Biochemist: The target is the bacterial Holliday junction DNA helicase RuvB, or a portion of it: MLDTLCRRFGGGPVGVSTLAVAVGEERETVEEVAEPFLVRLGLLARTPRGRVATLGAWQHLGLTPPAAQTHPPVGGEADVTLFDQ

The starting design is a 92-residue minibinder: SIEELLSPETLDEVRRRVREVLKRRGGLIIERDTITIYPPMPGTDGPVQINLYAWRLPQKPGEKTPVRYLIQVNVFRDPKGRLRIVIDEFRQ

A model of the two together, with the target as the first chain:
């Protein structure tokens, strides 16, 4: 789970349902087992925008975090008309 | 790329599912200035992510202030290669 969060999702923020689908696990397993364990180890944080990898998670995996991991996520583009239909 | 994951058909389905969320949560109104699309990280099989905030006035006992949600849409391929649209809803 942590590897997928960092490599595919840039360390988040991302929801637990999305992570479960991404790793092919049941939501209950991620939410009740994996997430609490990683939070307790200081490798994952819950935020108002979803789950994020901590600096410790990147270090644990031997990876370099993206330059801007906080709000807003890296590379975002506004699109105010996306839902105008 | 955004274009690879968000075909016109996929985007129409995203719109339909987001509108269903807005209705299910009591008629949320999109904060249009908050709609943001994030492309996949280059060189990865990462998602397209669409974030938006939406709100409504209080409707239920115990609701004293406007109800606001962050709606997060991720479009990506699962481990079996299937295209997935997953929506997470975060009450603010």
């Amino acid at each position: 789970m942590l590897d997928t969060l960092c490599r595919r999702f840039g360390g988040g923020p991302v929801g637990v349902s999305t992570l479960a689908v991404a790793v092919g696990e049941e939501r209950e397993t991620v939410e009740e087992v994996a997430e609490p364990f990683l939070v307790r180890l200081g490798l994952l944080a819950r935020t108002p925008r979803g789950r994020v990898a901590t600096l410790g998670a990147w270090q644990h995996l031997g990876l370099t975090p993206p330059a801007a991991q906080t709000h807003p996520p890296v590379g975002g583009e506004a699109d105010v008309t996306l839902f105008d239909q | 790329s955004i274009e690879e994951l968000l075909s016109p058909e996929t985007l129409d389905e995203v719109r339909r599912r987001v509108r269903e969320v807005l209705k299910r949560r009591g008629g949320l109104i999109i904060e249009r200035d908050t709609i943001t699309i994030y492309p996949p990280m280059p060189g990865t099989d990462g998602p397209v992510q669409i974030n938006l905030y939406a709100w409504r006035l209080p409707q239920k006992p115990g609701e004293k202030t406007p109800v606001r949600y962050l709606i997060q849409v991720n479009v990506f391929r699962d481990p079996k290669g299937r295209l997935r649209i997953v929506i997470d809803e975060f009450r603010q």

Where do they meet?

Structural biologist: The binder's third and fourth strands cover the target's P13 to G15 loop, the helix carrying S17, T18, V21 and A22, and the loop around R49. Binder loops reach target R8 to G10, while the target's tail, including L82 and F83, lies against the binder's second helix and first two strands. All structures and binding changes here are computed predictions, not observations.

Biochemist: Does swapping the binder's D33 for valine, D33V, impair binding?

Structural biologist: No, it improves predicted binding. On the first strand, D33 only grazes target V80. V33 packs against target A78, V80 and F83 and makes a backbone hydrogen bond with A78. The pose shifts: binder R32 trades its salt bridge with target D84 for one with E77, and binder L11 leaves target L82. Valine probably suits both the strand and its nonpolar neighbours better than aspartate. This candidate becomes the working design.

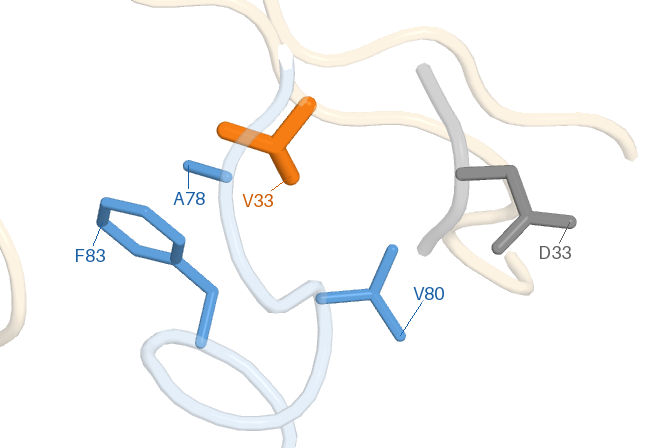
D33V beside target A78, V80 and F83, with the old binder laid onto the new pose, the old side chain gray, the new one orange and target residues blue. These views use one predicted model apiece and draw its polar contacts as dashes; the text goes by what most predictions agree on, which may be fewer bonds.

Biochemist: Is complex formation favoured or disfavoured by Q92E?

Structural biologist: Neither, in the prediction. In the working design, the terminal Q92 just brushes target R49, whereas glutamate forms a salt bridge with it. An ion pair at a chain end may gain little over contact with water. Q92 stays.

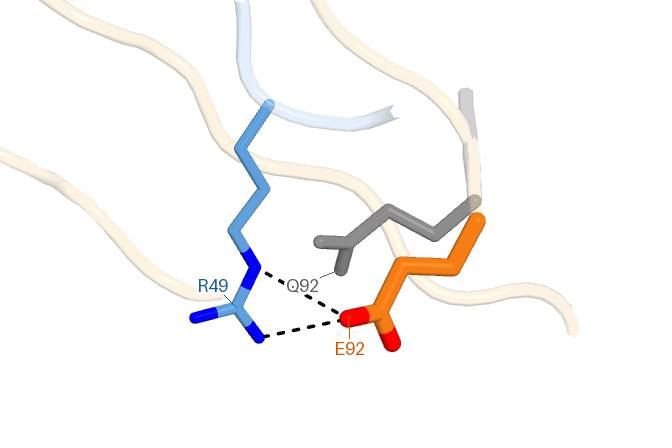
Q92E beside target R49.

Biochemist: How does V18I alter the way the binder recognises the target?

Structural biologist: Predicted recognition is essentially unchanged. Either residue packs against target F83 from the second helix. Binder L22 gains contact with target Q85, while binder V14 loses F83, so the extra carbon seems merely to redistribute packing. The swap is not kept.

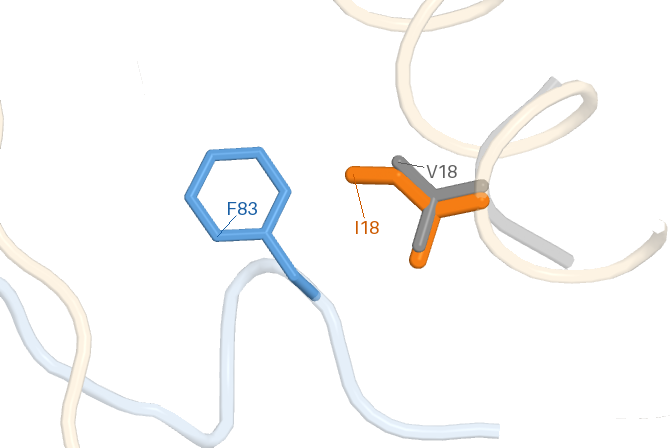
V18I beside target F83.

Biochemist: Does V86R impair binding?

Structural biologist: Yes, predicted binding is severely impaired. On the fourth strand, V86 rests against target S17, T18 and V21. With arginine, no reliable arrangement of the complex emerges. A long, charged side chain probably cannot fit where the sheet lies against this helix. V86 stays.

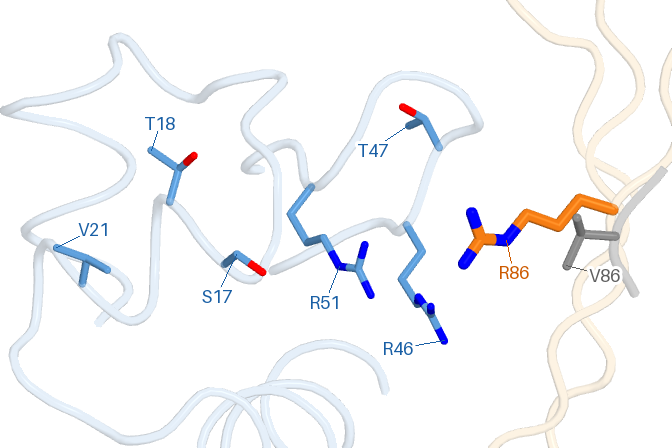
V86R with target S17, T18, V21, R46, T47 and R51.

Biochemist: Does I35L favour or disfavour complex formation?

Structural biologist: Neither; computed formation is about the same. Leucine preserves the first strand's backbone hydrogen bond to target G76 but loses isoleucine's packing against target A78. Backbone pairing may matter more here than side-chain shape. The working design keeps I35.

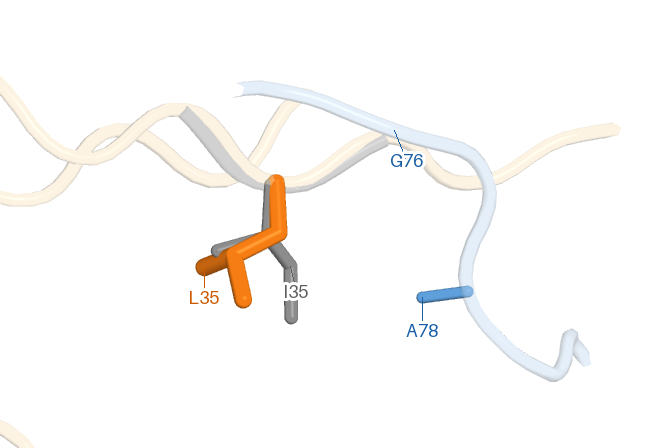
I35L beside target G76 and A78.

Biochemist: What does T36F do to recognition?

Structural biologist: It makes little predicted difference. T36 skims target P73, V74 and G75. Phenylalanine lies against target G75 and G76, and binder T34 gains contact with target G76 and E77. The added packing brings no evident benefit, so T36 remains.

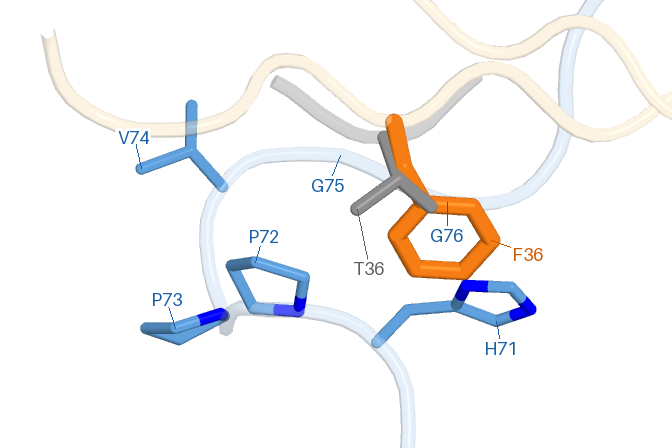
T36F beside the target stretch from H71 to G76.

Biochemist: Is binding impaired by Q72I?

Structural biologist: Yes, it is predicted to weaken. From the third strand, Q72 hydrogen-bonds to the backbone of target P13 and G15 and touches V14 between them. Isoleucine has no amide to make those bonds and holds no lasting contact. Binder D88 gains a bond to target G15 but loses those to S17, and binder N74 loses its bond to target T18. Q72 appears to support a wider polar network, and it stays.

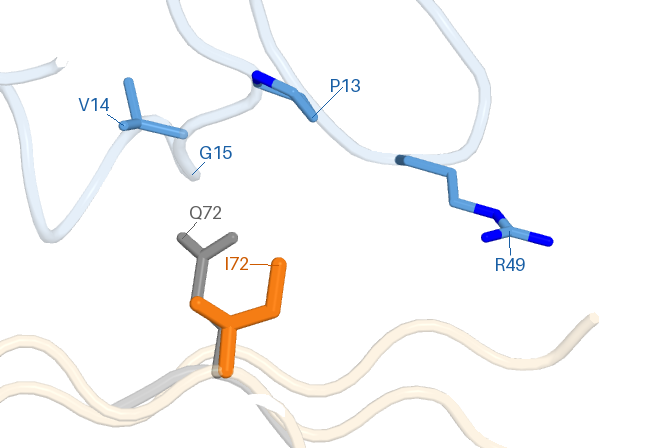
Q72I beside target P13, V14, G15 and R49.

Biochemist: Is complex formation favoured or disfavoured by F76E?

Structural biologist: Strongly disfavoured, in the prediction. F76, also on the third strand, nestles against target F9, T18, V21 and A22. The glutamate candidate cannot be placed on the target with confidence. Losing the ring and putting a charge into a largely nonpolar patch are likely both costly. F76 is retained.

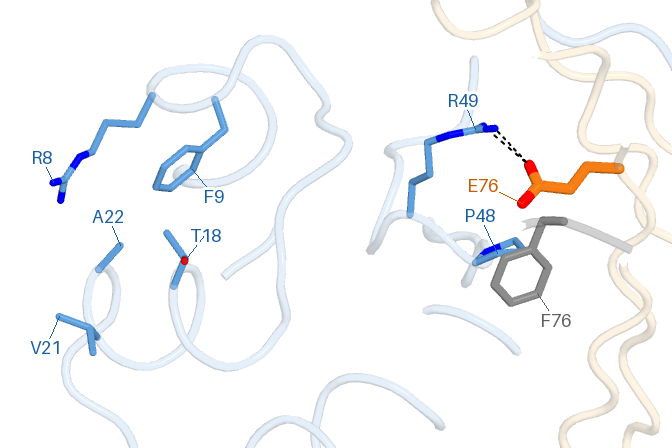
F76E with target R8, F9, T18, V21, A22, P48 and R49.

Biochemist: How does T44W alter recognition?

Structural biologist: Predicted recognition worsens. The binder's loop residue T44 hardly reaches target R8, whereas tryptophan packs against it. Elsewhere, however, binder D88 loses hydrogen bonds to target S17 and T18. The bulky ring may gain its contact by nudging the sheet out of position. The swap is dropped.

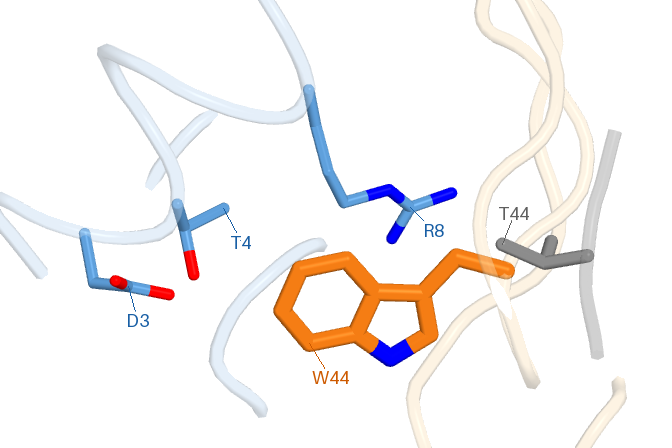
T44W beside target D3, T4 and R8.

Biochemist: Does R15Q impair binding?

Structural biologist: No, modelled binding is left intact. Like arginine, glutamine reaches from the second helix to hydrogen-bond with the backbone of target L82 and pack against F83. Binder R19 also gains a bond to the backbone of target D84. The charge at position 15 seems dispensable, but with no gain, R15 stays.

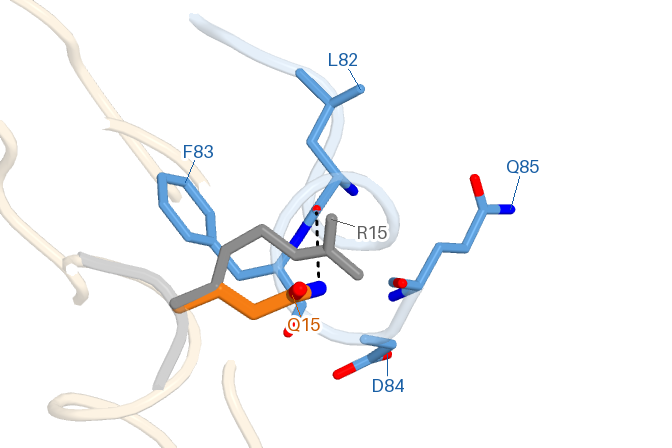
R15Q beside target L82, F83, D84 and Q85.

Biochemist: Does D78G favour or disfavour the complex?

Structural biologist: Neither, as computed. D78 has only a glancing contact with target V21, and glycine has no persistent one. Binder P79 also loses its packing against target V23. These contacts look peripheral, and the working design is unchanged.

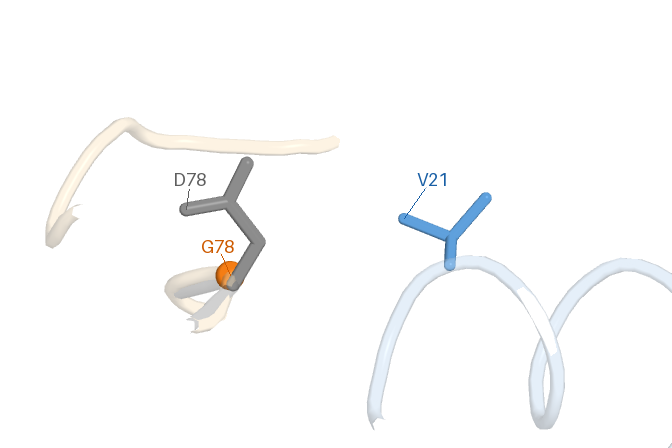
D78G beside target V21.

Biochemist: How does recognition respond to Y38L?

Structural biologist: It is predicted to worsen. From a binder loop, Y38 spans target F9, G10 and P73, linking separate parts of that chain. Leucine reaches only F9. Hydrogen bonds also disappear from binder Q72, N74 and D88 to target G15, T18 and the S17 backbone, respectively. The ring's reach may help seat the whole sheet. Y38 stays.

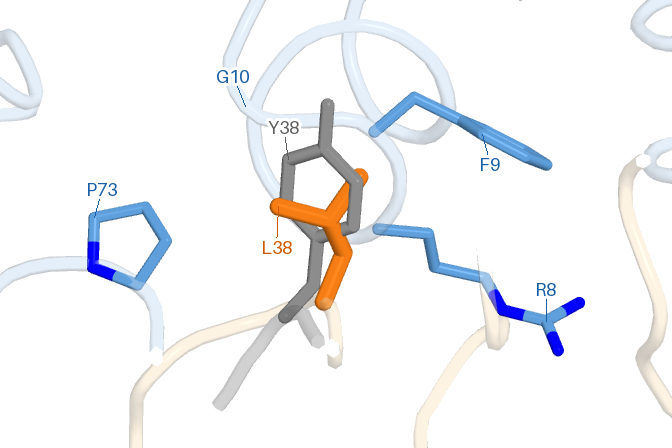
Y38L beside target R8, F9, G10 and P73.

Biochemist: Does Q49E impair binding?

Structural biologist: No, expected binding is about the same. On the binder's second strand, Q49 hydrogen-bonds to the backbone of target P13. Glutamate cannot donate that bond and only brushes P13, and binder N74 loses its bond to target T18. Neither bond appears essential in this candidate. The swap is not carried forward.

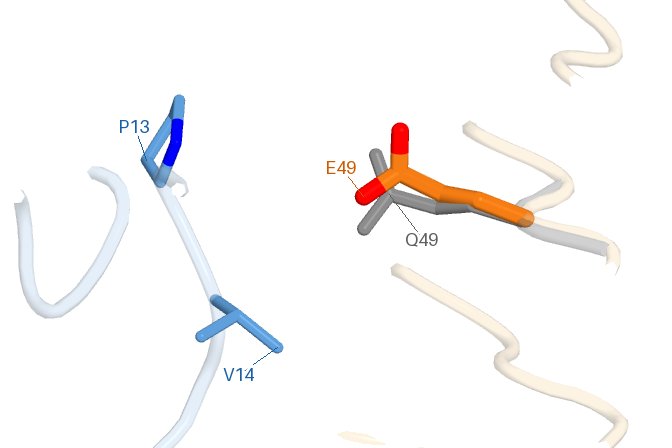
Q49E beside target P13 and V14.

Biochemist: Is complex formation favoured or disfavoured by F76Y?

Structural biologist: It is predicted to be strongly disfavoured. Tyrosine keeps phenylalanine's contacts with target F9, T18, V21 and A22, and adds a hydrogen bond to the T18 backbone, so the contacts do not explain the result. Taken with F76E, it suggests that this patch tolerates polar groups poorly, perhaps because they must shed water to enter. F76 remains.

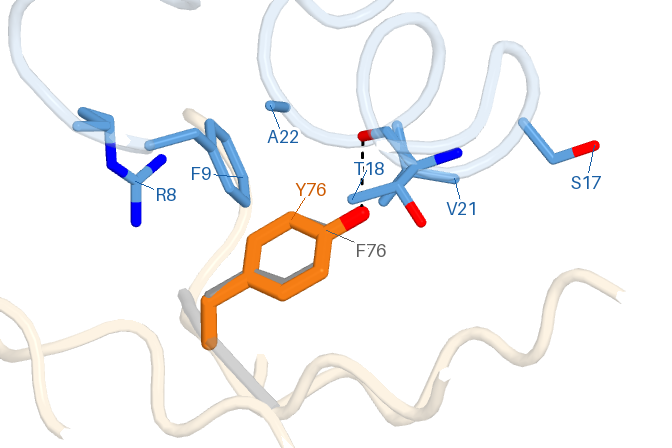
F76Y beside target R8, F9, S17, T18, V21 and A22.

Biochemist: How does Q49V alter recognition?

Structural biologist: Modelled recognition worsens. Valine gives up the bond to target P13 and finds no stable contact. Binder D45 gains a backbone hydrogen bond to target R8, but binder N74 and D88 lose their bonds to target T18 and S17, respectively. Since Q49E loses the P13 and T18 bonds without harm, the likelier trouble is valine's short, branched, nonpolar side chain and the disturbance at D88. Q49 stays.

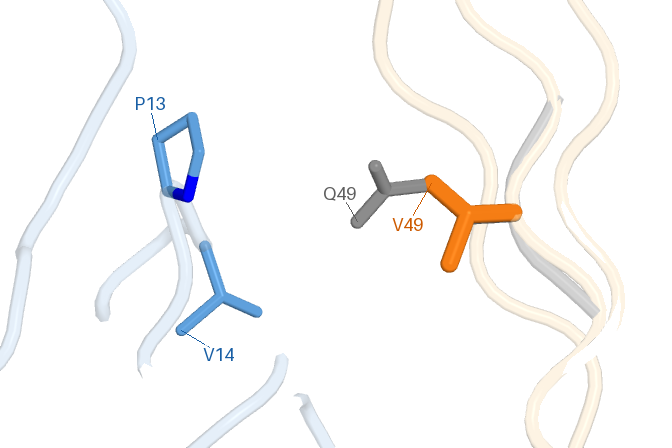
Q49V beside target P13 and V14.

Biochemist: Does Y69W impair binding?

Structural biologist: No, it improves predicted binding. Neither tyrosine nor tryptophan at this third-strand position keeps in contact with the target, so the interface offers no explanation. The larger ring might steady the binder's own fold, though that is conjecture. This candidate, carrying D33V and Y69W, becomes the working design.

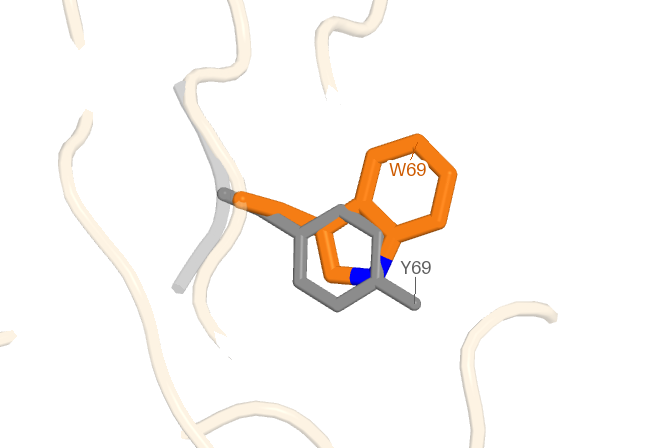
Y69W, with no target residue close enough to be drawn.

Biochemist: Does L70Y favour or disfavour complex formation?

Structural biologist: Neither; predicted formation is much the same. Leucine and tyrosine both lie against target R49, while the swap costs binder F90 its contact with target G15. Either side chain seems an adequate surface for the arginine. L70 stays.

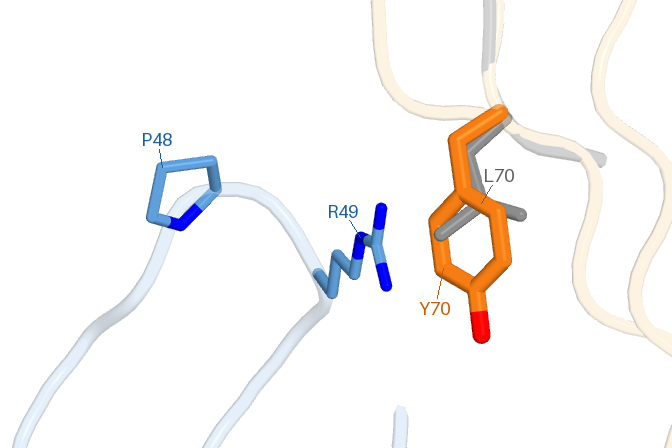
L70Y beside target P48 and R49.

Biochemist: Which design is best overall?

Structural biologist: The one with D33V and Y69W, which has a confidently modelled interface and is predicted to bind better than the start: SIEELLSPETLDEVRRRVREVLKRRGGLIIERVTITIYPPMPGTDGPVQINLYAWRLPQKPGEKTPVRWLIQVNVFRDPKGRLRIVIDEFRQ

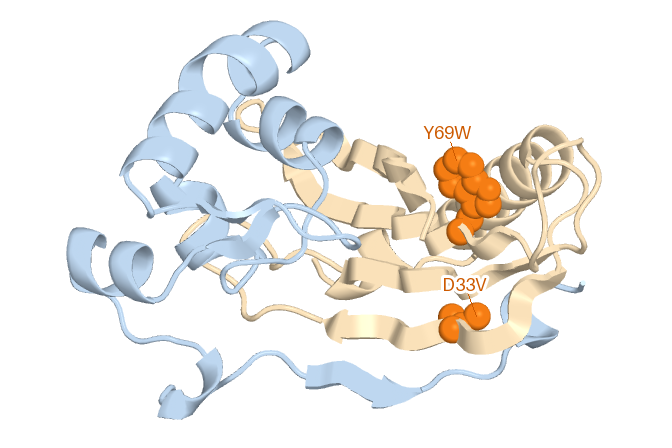
The whole final complex, with the target pale blue, the binder pale orange and the changed side chains, V33 and W69, as orange spheres.

Biochemist: So what does this target want from a binder?

Structural biologist: The predictions favour nonpolar side chains against the target helix carrying T18 and V21: phenylalanine at binder position 76 and a compact valine at 86. Beside them, they favour polar partners, with binder Q72 bonding to the backbone of target P13 and G15, and binder D88 to target S17 and T18. Binder Y38 supplies an aromatic bridge between target F9 and P73.

For the target's tail, they favour a strand that pairs backbone to backbone through binder positions 33, 35 and 37, with valine at 33 and nonpolar surroundings for target F83. Tryptophan is preferred at binder position 69, without any steady target contact.

They argue against charge or a hydroxyl at binder position 76, arginine at 86, branched nonpolar replacements for Q49 and Q72, leucine at 38 and tryptophan at 44. An added contact alone is no promise of better predicted binding, especially if the hydrogen bonds between binder D88 and target S17 give way.